# Substitutions in an antibody Fv against CTP synthetase

The target was CTP synthetase from Halobacteria.

Target sequence: MSEESQPTRAIVAGPDADGLGEALENEGVDVTRLDGVISRPQLEEAGIVDADLYVLTDVGQATTIPIVCDLTDEIRTVVYTEDSIPEFVKAQLDIAVDPKLLTPAIVAEELLG

Starting Fv, numbered sequentially along each chain: VH: QVQLQESGPGLVKPSETLSLTCTVSGFSVGDRLLHWVRQAPGKGLEWLGVISIYGYAYYNTPFTSRLTISVDTSKNQFSLKLSSVTAADTAVYYCARDHLGGIGHWGQGTLVTVSS VL: EIVLTQSPDFQSVTPKEKVTITCRASQSVYRYLHWYQQKPDQSPKLLIKHASRLHSGIPSRFSGSGSGTDFTLTINSLEAEDAATYYCQQSDRWSWTFGQGTKLEIK

This is the structural model for those sequences.
Amino acid sequence: MSEESQPTRAIVAGPDADGLGEALENEGVDVTRLDGVISRPQLEEAGIVDADLYVLTDVGQATTIPIVCDLTDEIRTVVYTEDSIPEFVKAQLDIAVDPKLLTPAIVAEELLG
Amino acid sequence: QVQLQESGPGLVKPSETLSLTCTVSGFSVGDRLLHWVRQAPGKGLEWLGVISIYGYAYYNTPFTSRLTISVDTSKNQFSLKLSSVTAADTAVYYCARDHLGGIGHWGQGTLVTVSS
Amino acid sequence: EIVLTQSPDFQSVTPKEKVTITCRASQSVYRYLHWYQQKPDQSPKLLIKHASRLHSGIPSRFSGSGSGTDFTLTINSLEAEDAATYYCQQSDRWSWTFGQGTKLEIK
Repeated sequence: MSEESQPTRAIVAGPDADGLGEALENEGVDVTRLDGVISRPQLEEAGIVDADLYVLTDVGQATTIPIVCDLTDEIRTVVYTEDSIPEFVKAQLDIAVDPKLLTPAIVAEELLG
Repeated sequence: QVQLQESGPGLVKPSETLSLTCTVSGFSVGDRLLHWVRQAPGKGLEWLGVISIYGYAYYNTPFTSRLTISVDTSKNQFSLKLSSVTAADTAVYYCARDHLGGIGHWGQGTLVTVSS
Repeated sequence: EIVLTQSPDFQSVTPKEKVTITCRASQSVYRYLHWYQQKPDQSPKLLIKHASRLHSGIPSRFSGSGSGTDFTLTINSLEAEDAATYYCQQSDRWSWTFGQGTKLEIK
């Protein structure tokens, strides 16, 4: 099989209450899920350096964004939440989406396009 | 194939209402954020407003009293009505589809001239 | 209200040159800044999204950079077909505001 057909890889942090991780899986994305207290070693073990997307679904894990950006320059950082996003996180995000504006299915499709 | 196509009268009299329809294909109007943008001849792009998948419209501030954007899901269309037009409203009008804040798909545009 | 100011308004350019266009926002728009190309009598075409991500189908000679208030669109080796007007646009705060445009012409 061609290497060009490798699936997109995402790490989804938090409970995924609004379903973006599930929508990414439905699009064929290889999703690794992290929740609870997320540390640098856990991000490394989950394969963050080789991932295409880092998706934050819980602003309580917002400090993972600077950690991810320190570990890799190649990843897209995405927040999918209704909650207020701390300024230090927003400055390092590629995409921030409110679930009240776009459904997870649409966001997943747009991220892959 | 995602496509958007504007339609409506090319000539509108001052003080009347400019009414345009955008017919879309390749997706459902209820599934995306949808924009109207205009461009006066020889000028830059001016954002008019957007309508959400829930039917709420957000308008550029100068247009809030004159502009209505609406959706007709049964026809897969969305519309623009701009009331009390003047010559300053002469422009090419585009309908377009949002792509996570950027505007990824555009109609071909339709010129509307406001003239006596 | 967020105002985007582009520089320059107009530039006469030679094929194969590196061309840089800037966009300055009146307040931070973070990375929510996008670039468009518009040729005469055509619809705008999305080039760059979220400051630096190339839109699907766009040639790699186009690139974007910046965050906050200062953004740059670069065409690394200009081709004749790149003669057009270029716009930046921000999408922060439920506002889609465009810059005034930068017209590139071939010498």

All structures and outcomes described here were computed, not measured.

## Heavy-chain Leu33 to Phe, light-chain Tyr32 to Ile

Heavy-chain Leu33 grazed target Leu101 and Leu102, while light-chain Tyr32 rested against target Ile95. Swapping in Phe and Ile, respectively, was predicted to leave a weaker binder, so the starting Fv remained the parent. The candidate had no reliable pose, and neither substitution could be singled out.

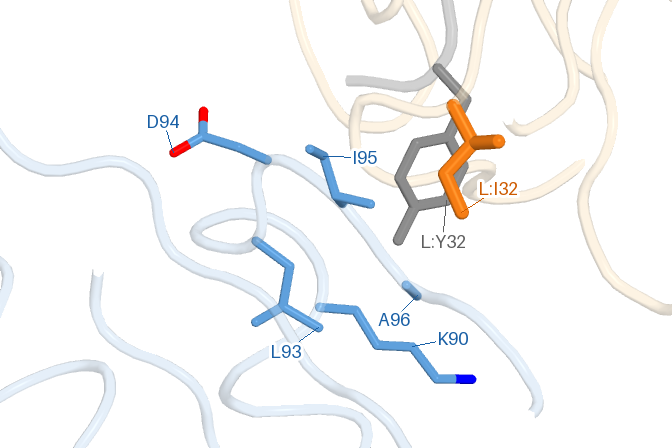
Light-chain Tyr32 to Ile near target Lys90, Asp94 and Ile95, with the old side chain gray, the new one orange and target residues blue. Dashes in these pictures mark polar contacts in a single prediction; the text counts only contacts that most of the models share.

## Heavy-chain His99 to Gln

Heavy-chain His99 lay against target Glu110 and hydrogen-bonded to it. My read on Gln here was a probable loss in predicted affinity, and the parent stayed. Gln can also form hydrogen bonds, but the pose was too uncertain to explain the loss.

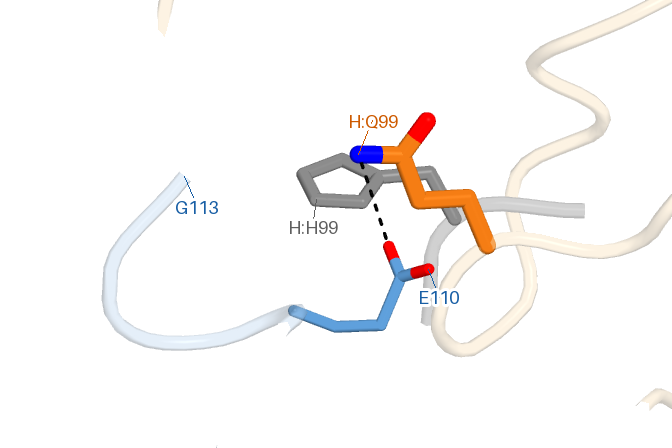
Heavy-chain His99 to Gln, with target Glu110 and Gly113.

## Heavy-chain Arg32 to Gly and Arg97 to Leu

Heavy-chain Arg32 formed salt bridges with target Glu109 and Glu110 and leaned on Ile106; heavy-chain Arg97 only brushed target Glu110. Where Gly and Leu replaced them, modelled affinity slipped, and the pair was dropped. No clear pose emerged, but removing two positive charges beside an acidic patch was a plausible cause.

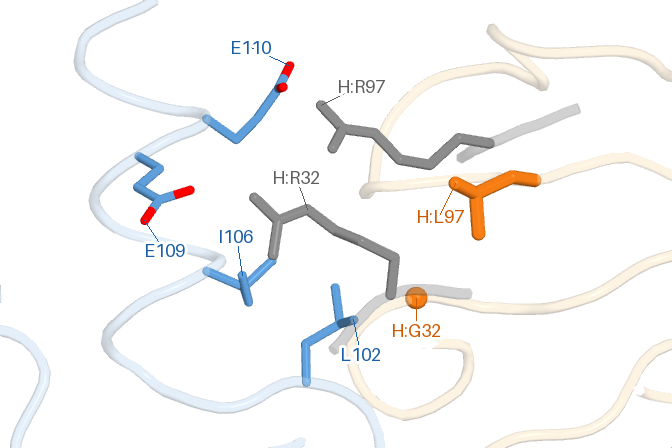
Heavy-chain Arg32 to Gly and Arg97 to Leu, with target Ile106, Glu109 and Glu110.

## Heavy-chain Arg32 to Tyr, light-chain Arg31 to His

Both arginines made salt bridges, heavy-chain Arg32 with target Glu109 and Glu110, and light-chain Arg31 with target Asp94. The takeaway for Tyr and His was that predicted binding deteriorated, leaving the parent in place. The pose was unresolved, though neither largely neutral replacement was likely to sustain those charge pairs.

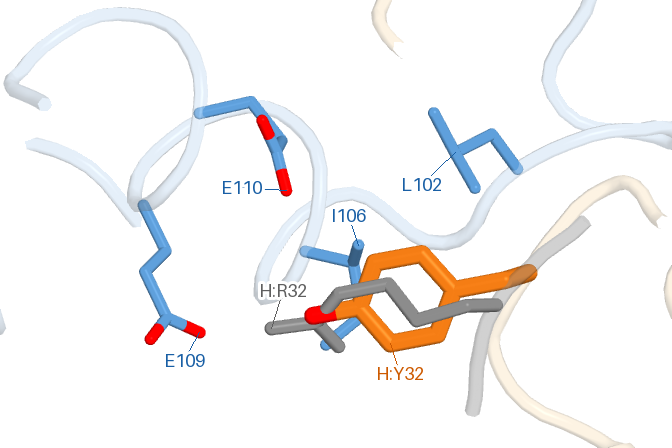
Heavy-chain Arg32 to Tyr, with target Leu102, Ile106, Glu109 and Glu110.

## Heavy-chain Asp31 to Ile, light-chain Tyr30 to Trp

Heavy-chain Asp31 scarcely reached target Ile106. Light-chain Tyr30 hydrogen-bonded to target Glu87 and lay across Glu87, Lys90 and Ala91. Under the substitutions to Ile and Trp, computed affinity went down, and neither was kept. Losing the tyrosine hydroxyl may have mattered, but no dependable pose was available to check this.

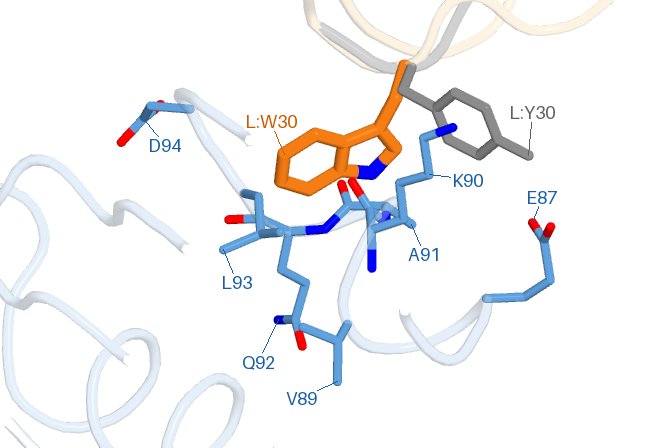
Light-chain Tyr30 to Trp, overlaid on the parent's pose near target Glu87, Lys90 and Ala91.

## Light-chain His50 to Met and Asp92 to Thr

Light-chain His50 touched target Ile95, and light-chain Asp92 formed a salt bridge with target Lys90. Swapping in Met and Thr was expected to weaken the binder, so the candidate was set aside. It could not be placed with confidence. Neutral Thr would forfeit the salt bridge, although Met may also have contributed.

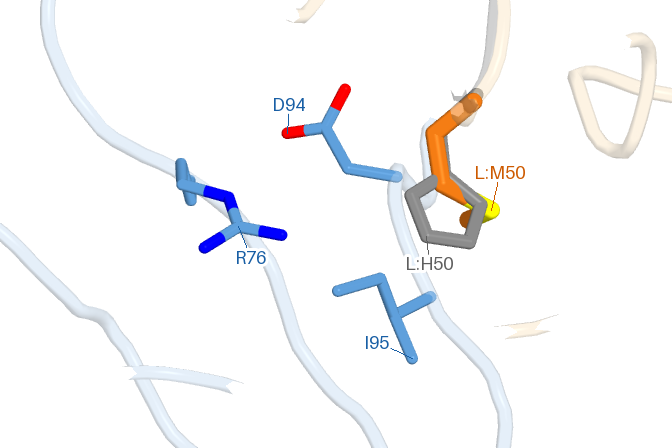
Light-chain His50 to Met, overlaid on the parent's pose near target Arg76, Asp94 and Ile95.

## Heavy-chain Arg32 to Tyr and His99 to Glu

Heavy-chain Arg32 and His99 both engaged target Glu110, by a salt bridge and a hydrogen bond respectively. I read Tyr and Glu as a probable loss in modelled affinity, and the parent stood. The geometry was uncertain, but removing a positive charge and adding a negative one beside the target's glutamates suggested repulsion.

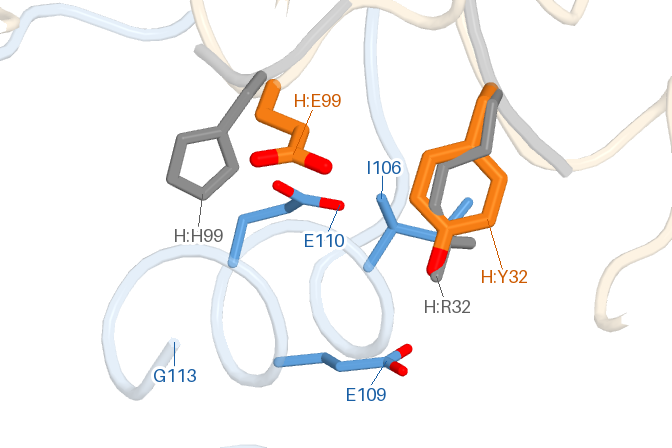
Heavy-chain Arg32 to Tyr and His99 to Glu, overlaid on the parent's pose near target Glu109 and Glu110.

## Light-chain Tyr32 to Ala

Light-chain Tyr32 sat against target Ile95. Where it was cut back to Ala, predicted affinity climbed, and this candidate became the parent. Ala made no consistent target contact, so its contacts did not explain the gain. Removing the ring may have let neighbouring residues settle better.

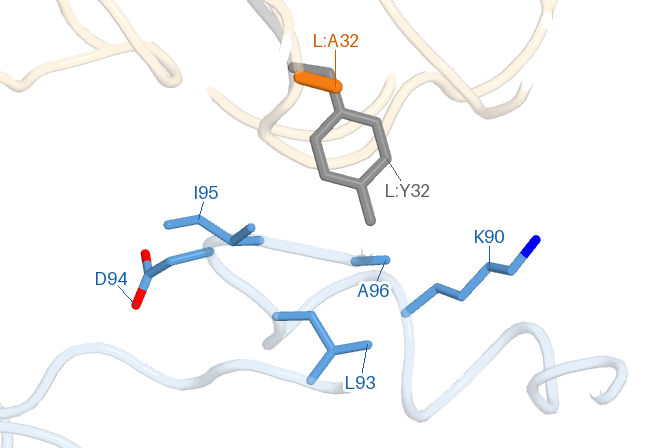
Light-chain Tyr32 to Ala, with target Lys90, Asp94 and Ile95.

## Heavy-chain Arg32 to Tyr

In the new parent, heavy-chain Arg32 still touched target Ile106 and bridged Glu109 and Glu110. The takeaway for Tyr alone was that computed binding deteriorated, and it was not kept. Tyr retained the Ile106 contact but neither salt bridge, and heavy-chain Leu33 lost its packing against target Leu102. This pointed to charge as an important part of the arginine's contribution.

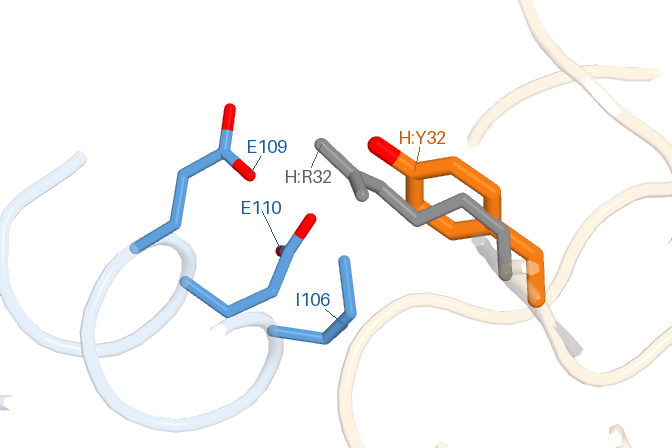
Heavy-chain Arg32 to Tyr, with target Ile106, Glu109 and Glu110.

## Heavy-chain Asp31 to Ser, light-chain Tyr30 to Asp

Heavy-chain Asp31 skimmed target Ile106, while light-chain Tyr30 hydrogen-bonded to target Glu87 and Lys90 and rested on the latter. Under Ser and Asp, respectively, predicted affinity went down sharply, and both were discarded. No trustworthy pose resulted. A short acid in place of the tyrosine could have both lost packing and repelled target Glu87.

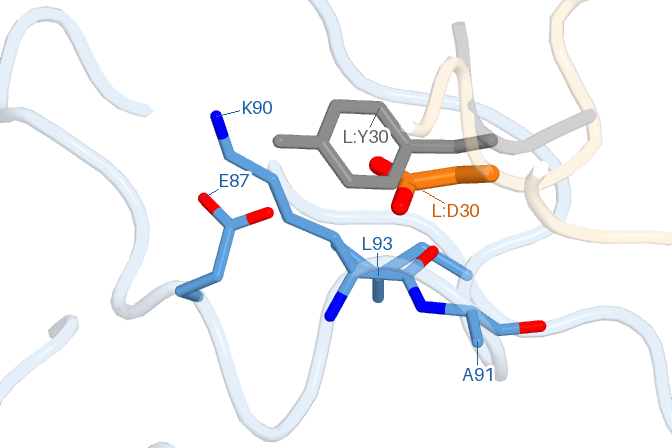
Light-chain Tyr30 to Asp, with target Glu87, Lys90 and Ala91.

## Heavy-chain Arg32 to Lys and His99 to Lys

Heavy-chain Arg32 held target Ile106, Glu109 and Glu110, and heavy-chain His99 lay against Glu110. Swapping in two lysines was predicted to leave about as good a binder, so the parent was retained.

Heavy-chain Lys32 kept both salt bridges but lost the Ile106 contact. Heavy-chain Lys99 touched target Glu110 and Gly113, hydrogen-bonding to the latter's backbone. The light chain also gained contacts with target Ile85 and Leu93. Preserving the charge probably helped, though gains and losses may have cancelled.

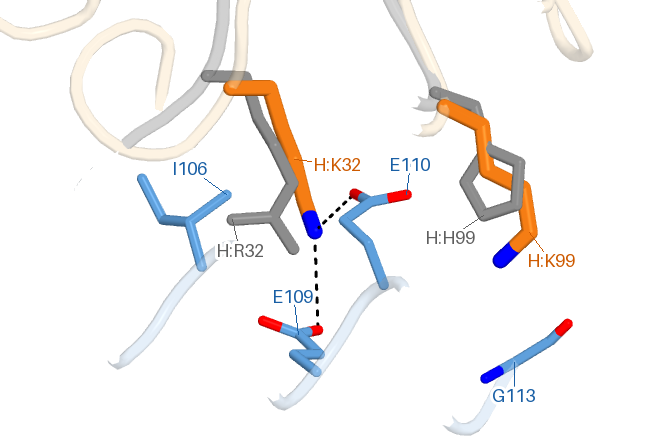
Heavy-chain Arg32 to Lys and His99 to Lys, with target Glu109, Glu110 and Gly113.

## Light-chain Tyr30 to Leu

Light-chain Tyr30 hydrogen-bonded to target Glu87 and Lys90 and packed against that lysine. My read on Leu was a probable large loss in computed affinity, and the parent stayed. Although the pose was undetermined, this single substitution suggested that hydrophobic bulk could not stand in for a ring bearing a hydroxyl.

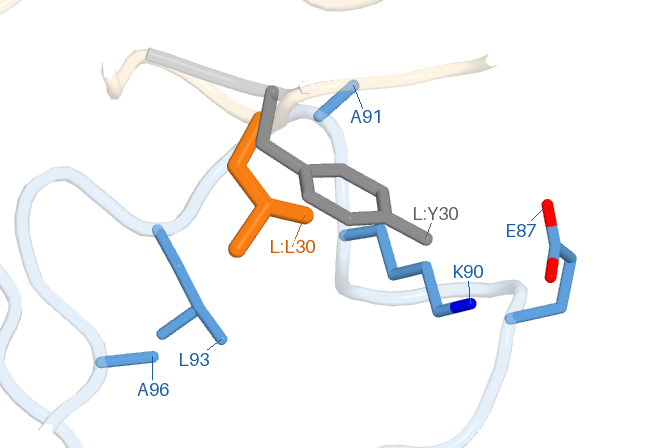
Light-chain Tyr30 to Leu, with target Glu87, Lys90 and Ala91.

## Heavy-chain Asp98 to Glu and His99 to Gln

Heavy-chain Asp98 grazed target Glu110, and heavy-chain His99 pressed against it. Where Glu and Gln were introduced together, modelled affinity climbed steeply, and both were carried forward.

Heavy-chain Glu98 still hardly met the target, but Gln99 kept the packing and hydrogen-bonded to the backbone of target Glu110 and Gly113. Those bonds plausibly helped. Since Gln alone had fared worse in the starting Fv, its benefit seemed to depend on heavy-chain Glu98, light-chain Ala32 or both.

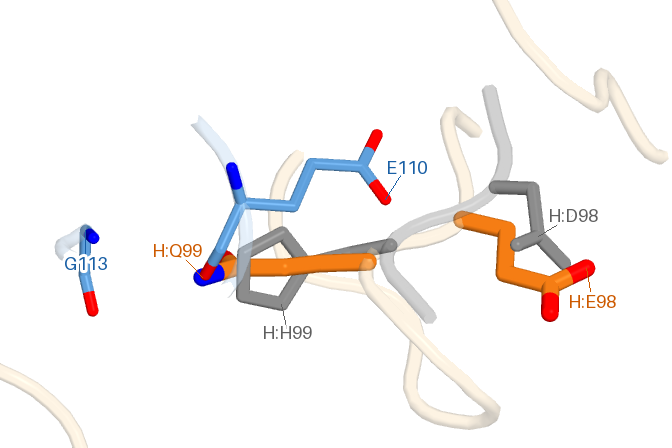
Heavy-chain Asp98 to Glu and His99 to Gln, with target Glu110 and Gly113.

## Heavy-chain Arg32 to Tyr, light-chain Tyr30 to His

Heavy-chain Arg32 paired with target Glu109 and Glu110, while light-chain Tyr30 bonded to target Glu87 and covered Lys90 and Ala91. Under Tyr and His, respectively, expected affinity went far down, and the candidate was dropped. It had no settled pose. Both positions had been sensitive individually, so either could have contributed.

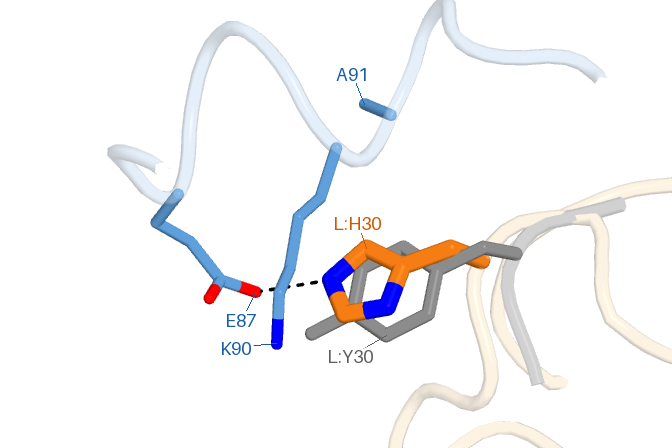
Light-chain Tyr30 to His, with target Glu87, Lys90 and Ala91.

## Heavy-chain Gln99 to His

Heavy-chain Gln99 hydrogen-bonded to the backbone of target Glu110 and Gly113. Swapping His back in was predicted to leave a weaker binder, so Gln stayed. His touched and hydrogen-bonded to target Glu110 but made neither backbone bond, and light-chain Lys49 lost its own bond to target Gly113. This supported a role for those backbone bonds in this parent.

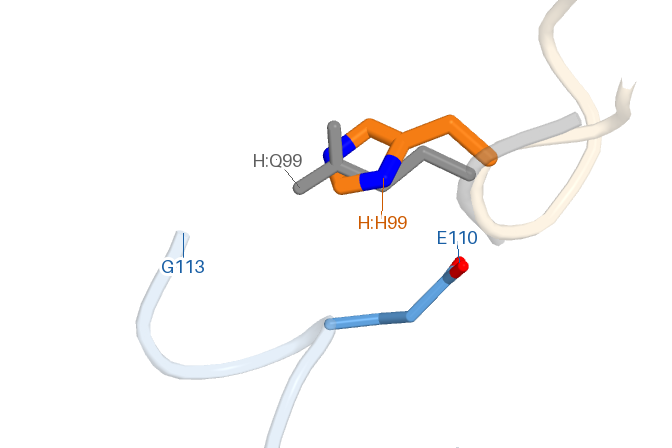
Heavy-chain Gln99 to His, with target Glu110 and Gly113.

## Heavy-chain Leu100 to Met, light-chain Tyr30 to Trp

Heavy-chain Leu100 nestled among target Ile95, Glu110 and Leu111; light-chain Tyr30 engaged target Glu87, Lys90 and Ala91. I read Met and Trp as a probable large loss in predicted affinity, and neither was kept. No convincing pose emerged. Trp had now appeared in two unfavourable pairs, but the effect of Met remained unknown.

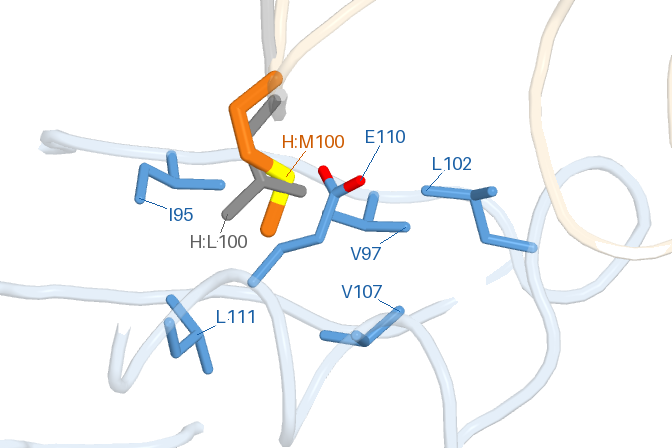
Heavy-chain Leu100 to Met, with target Ile95, Glu110 and Leu111.

## Heavy-chain Glu98 to Asp and Gln99 to Arg

Heavy-chain Glu98 brushed target Glu110, while heavy-chain Gln99 held the backbone of target Glu110 and Gly113. Where Asp and Arg replaced them, computed affinity fell steeply, and the parent stood.

Asp made no lasting contact, and Arg traded the backbone bonds for a salt bridge with target Glu110. Light-chain Tyr30 also lost target Glu87, and heavy-chain Ile53 lost target Leu101. The pair may have shifted the Fv at a cost the new salt bridge could not repay.

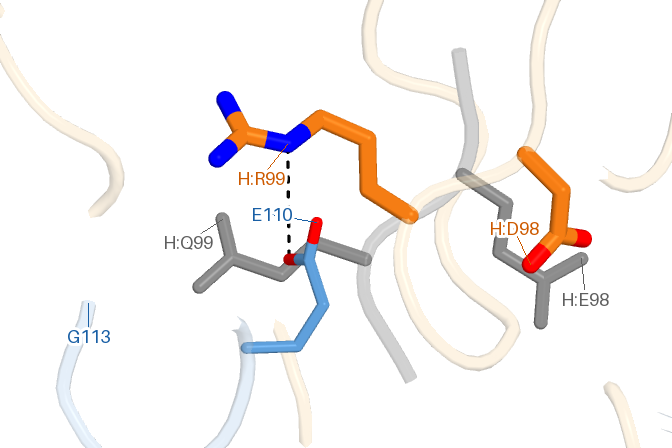
Heavy-chain Glu98 to Asp and Gln99 to Arg, with target Glu110 and Gly113.

## Light-chain Ser52 to Lys and Arg53 to Thr

Light-chain Ser52 had no stable target contact, and light-chain Arg53 lay against target Arg76, bringing two positive charges together. The takeaway for Lys and Thr was that predicted binding improved, and both were kept.

Light-chain Lys52 formed a salt bridge with target Asp94 and hydrogen-bonded to the backbone of target Ile75. Light-chain Thr53 still touched target Arg76, without the like charge. Elsewhere, light-chain Arg31 gained target Gln92, and heavy-chain Leu33 replaced Ile53 against target Leu101. Added attraction and relieved repulsion were both plausible causes, but were not tested separately.

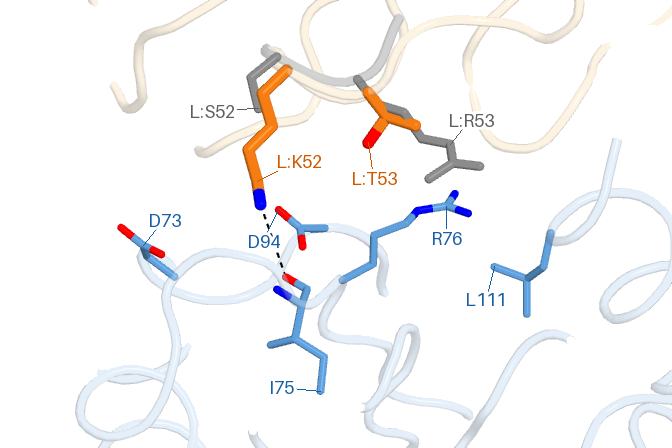
Light-chain Ser52 to Lys and Arg53 to Thr, with target Ile75, Arg76 and Asp94.

## The resulting design

The best design combined heavy-chain Asp98 to Glu and His99 to Gln with light-chain Tyr32 to Ala, Ser52 to Lys and Arg53 to Thr. It was predicted to bind far better than the starting Fv, with a confidently modelled interface.

Final sequence: VH: QVQLQESGPGLVKPSETLSLTCTVSGFSVGDRLLHWVRQAPGKGLEWLGVISIYGYAYYNTPFTSRLTISVDTSKNQFSLKLSSVTAADTAVYYCAREQLGGIGHWGQGTLVTVSS VL: EIVLTQSPDFQSVTPKEKVTITCRASQSVYRALHWYQQKPDQSPKLLIKHAKTLHSGIPSRFSGSGSGTDFTLTINSLEAEDAATYYCQQSDRWSWTFGQGTKLEIK

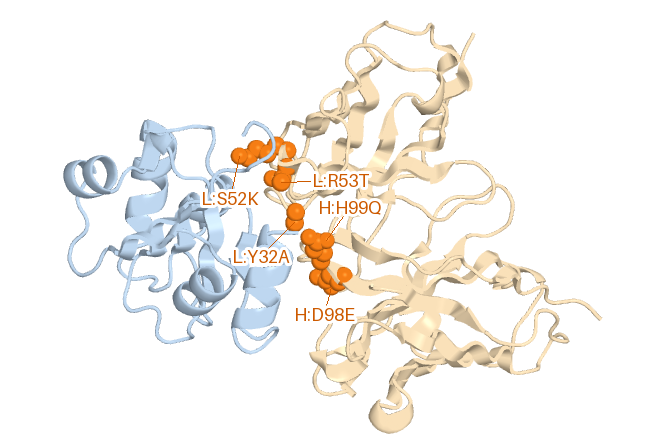
The whole final complex, with the target pale blue, the binder pale orange and side chains that differ from the start as orange spheres.

## What the predictions favored

At target Glu109 and Glu110, the predictions favored a positive side chain at heavy-chain 32: Arg, or possibly Lys, which was tried only in a pair. At heavy-chain 99 they favored Gln bonding to the target backbone, in the company of heavy-chain Glu98 and a small Ala at light-chain 32.

Near target Glu87 and Lys90, they favored Tyr at light-chain 30, since every candidate replacing it fared worse. Around target Asp94 and Arg76, the preferred arrangement was positive light-chain Arg31 and Lys52 beside neutral Thr53. Heavy-chain Leu33, Ile53 and Leu100 and light-chain His50 covered the target's hydrophobic Ile95, Leu101, Leu102 and Leu111, though none was varied alone.

The predictions argued against removing the charge at heavy-chain 32 or the tyrosine at light-chain 30. On the weaker evidence of paired substitutions, they also discouraged Glu or Arg at heavy-chain 99 and a positive charge directly against target Arg76.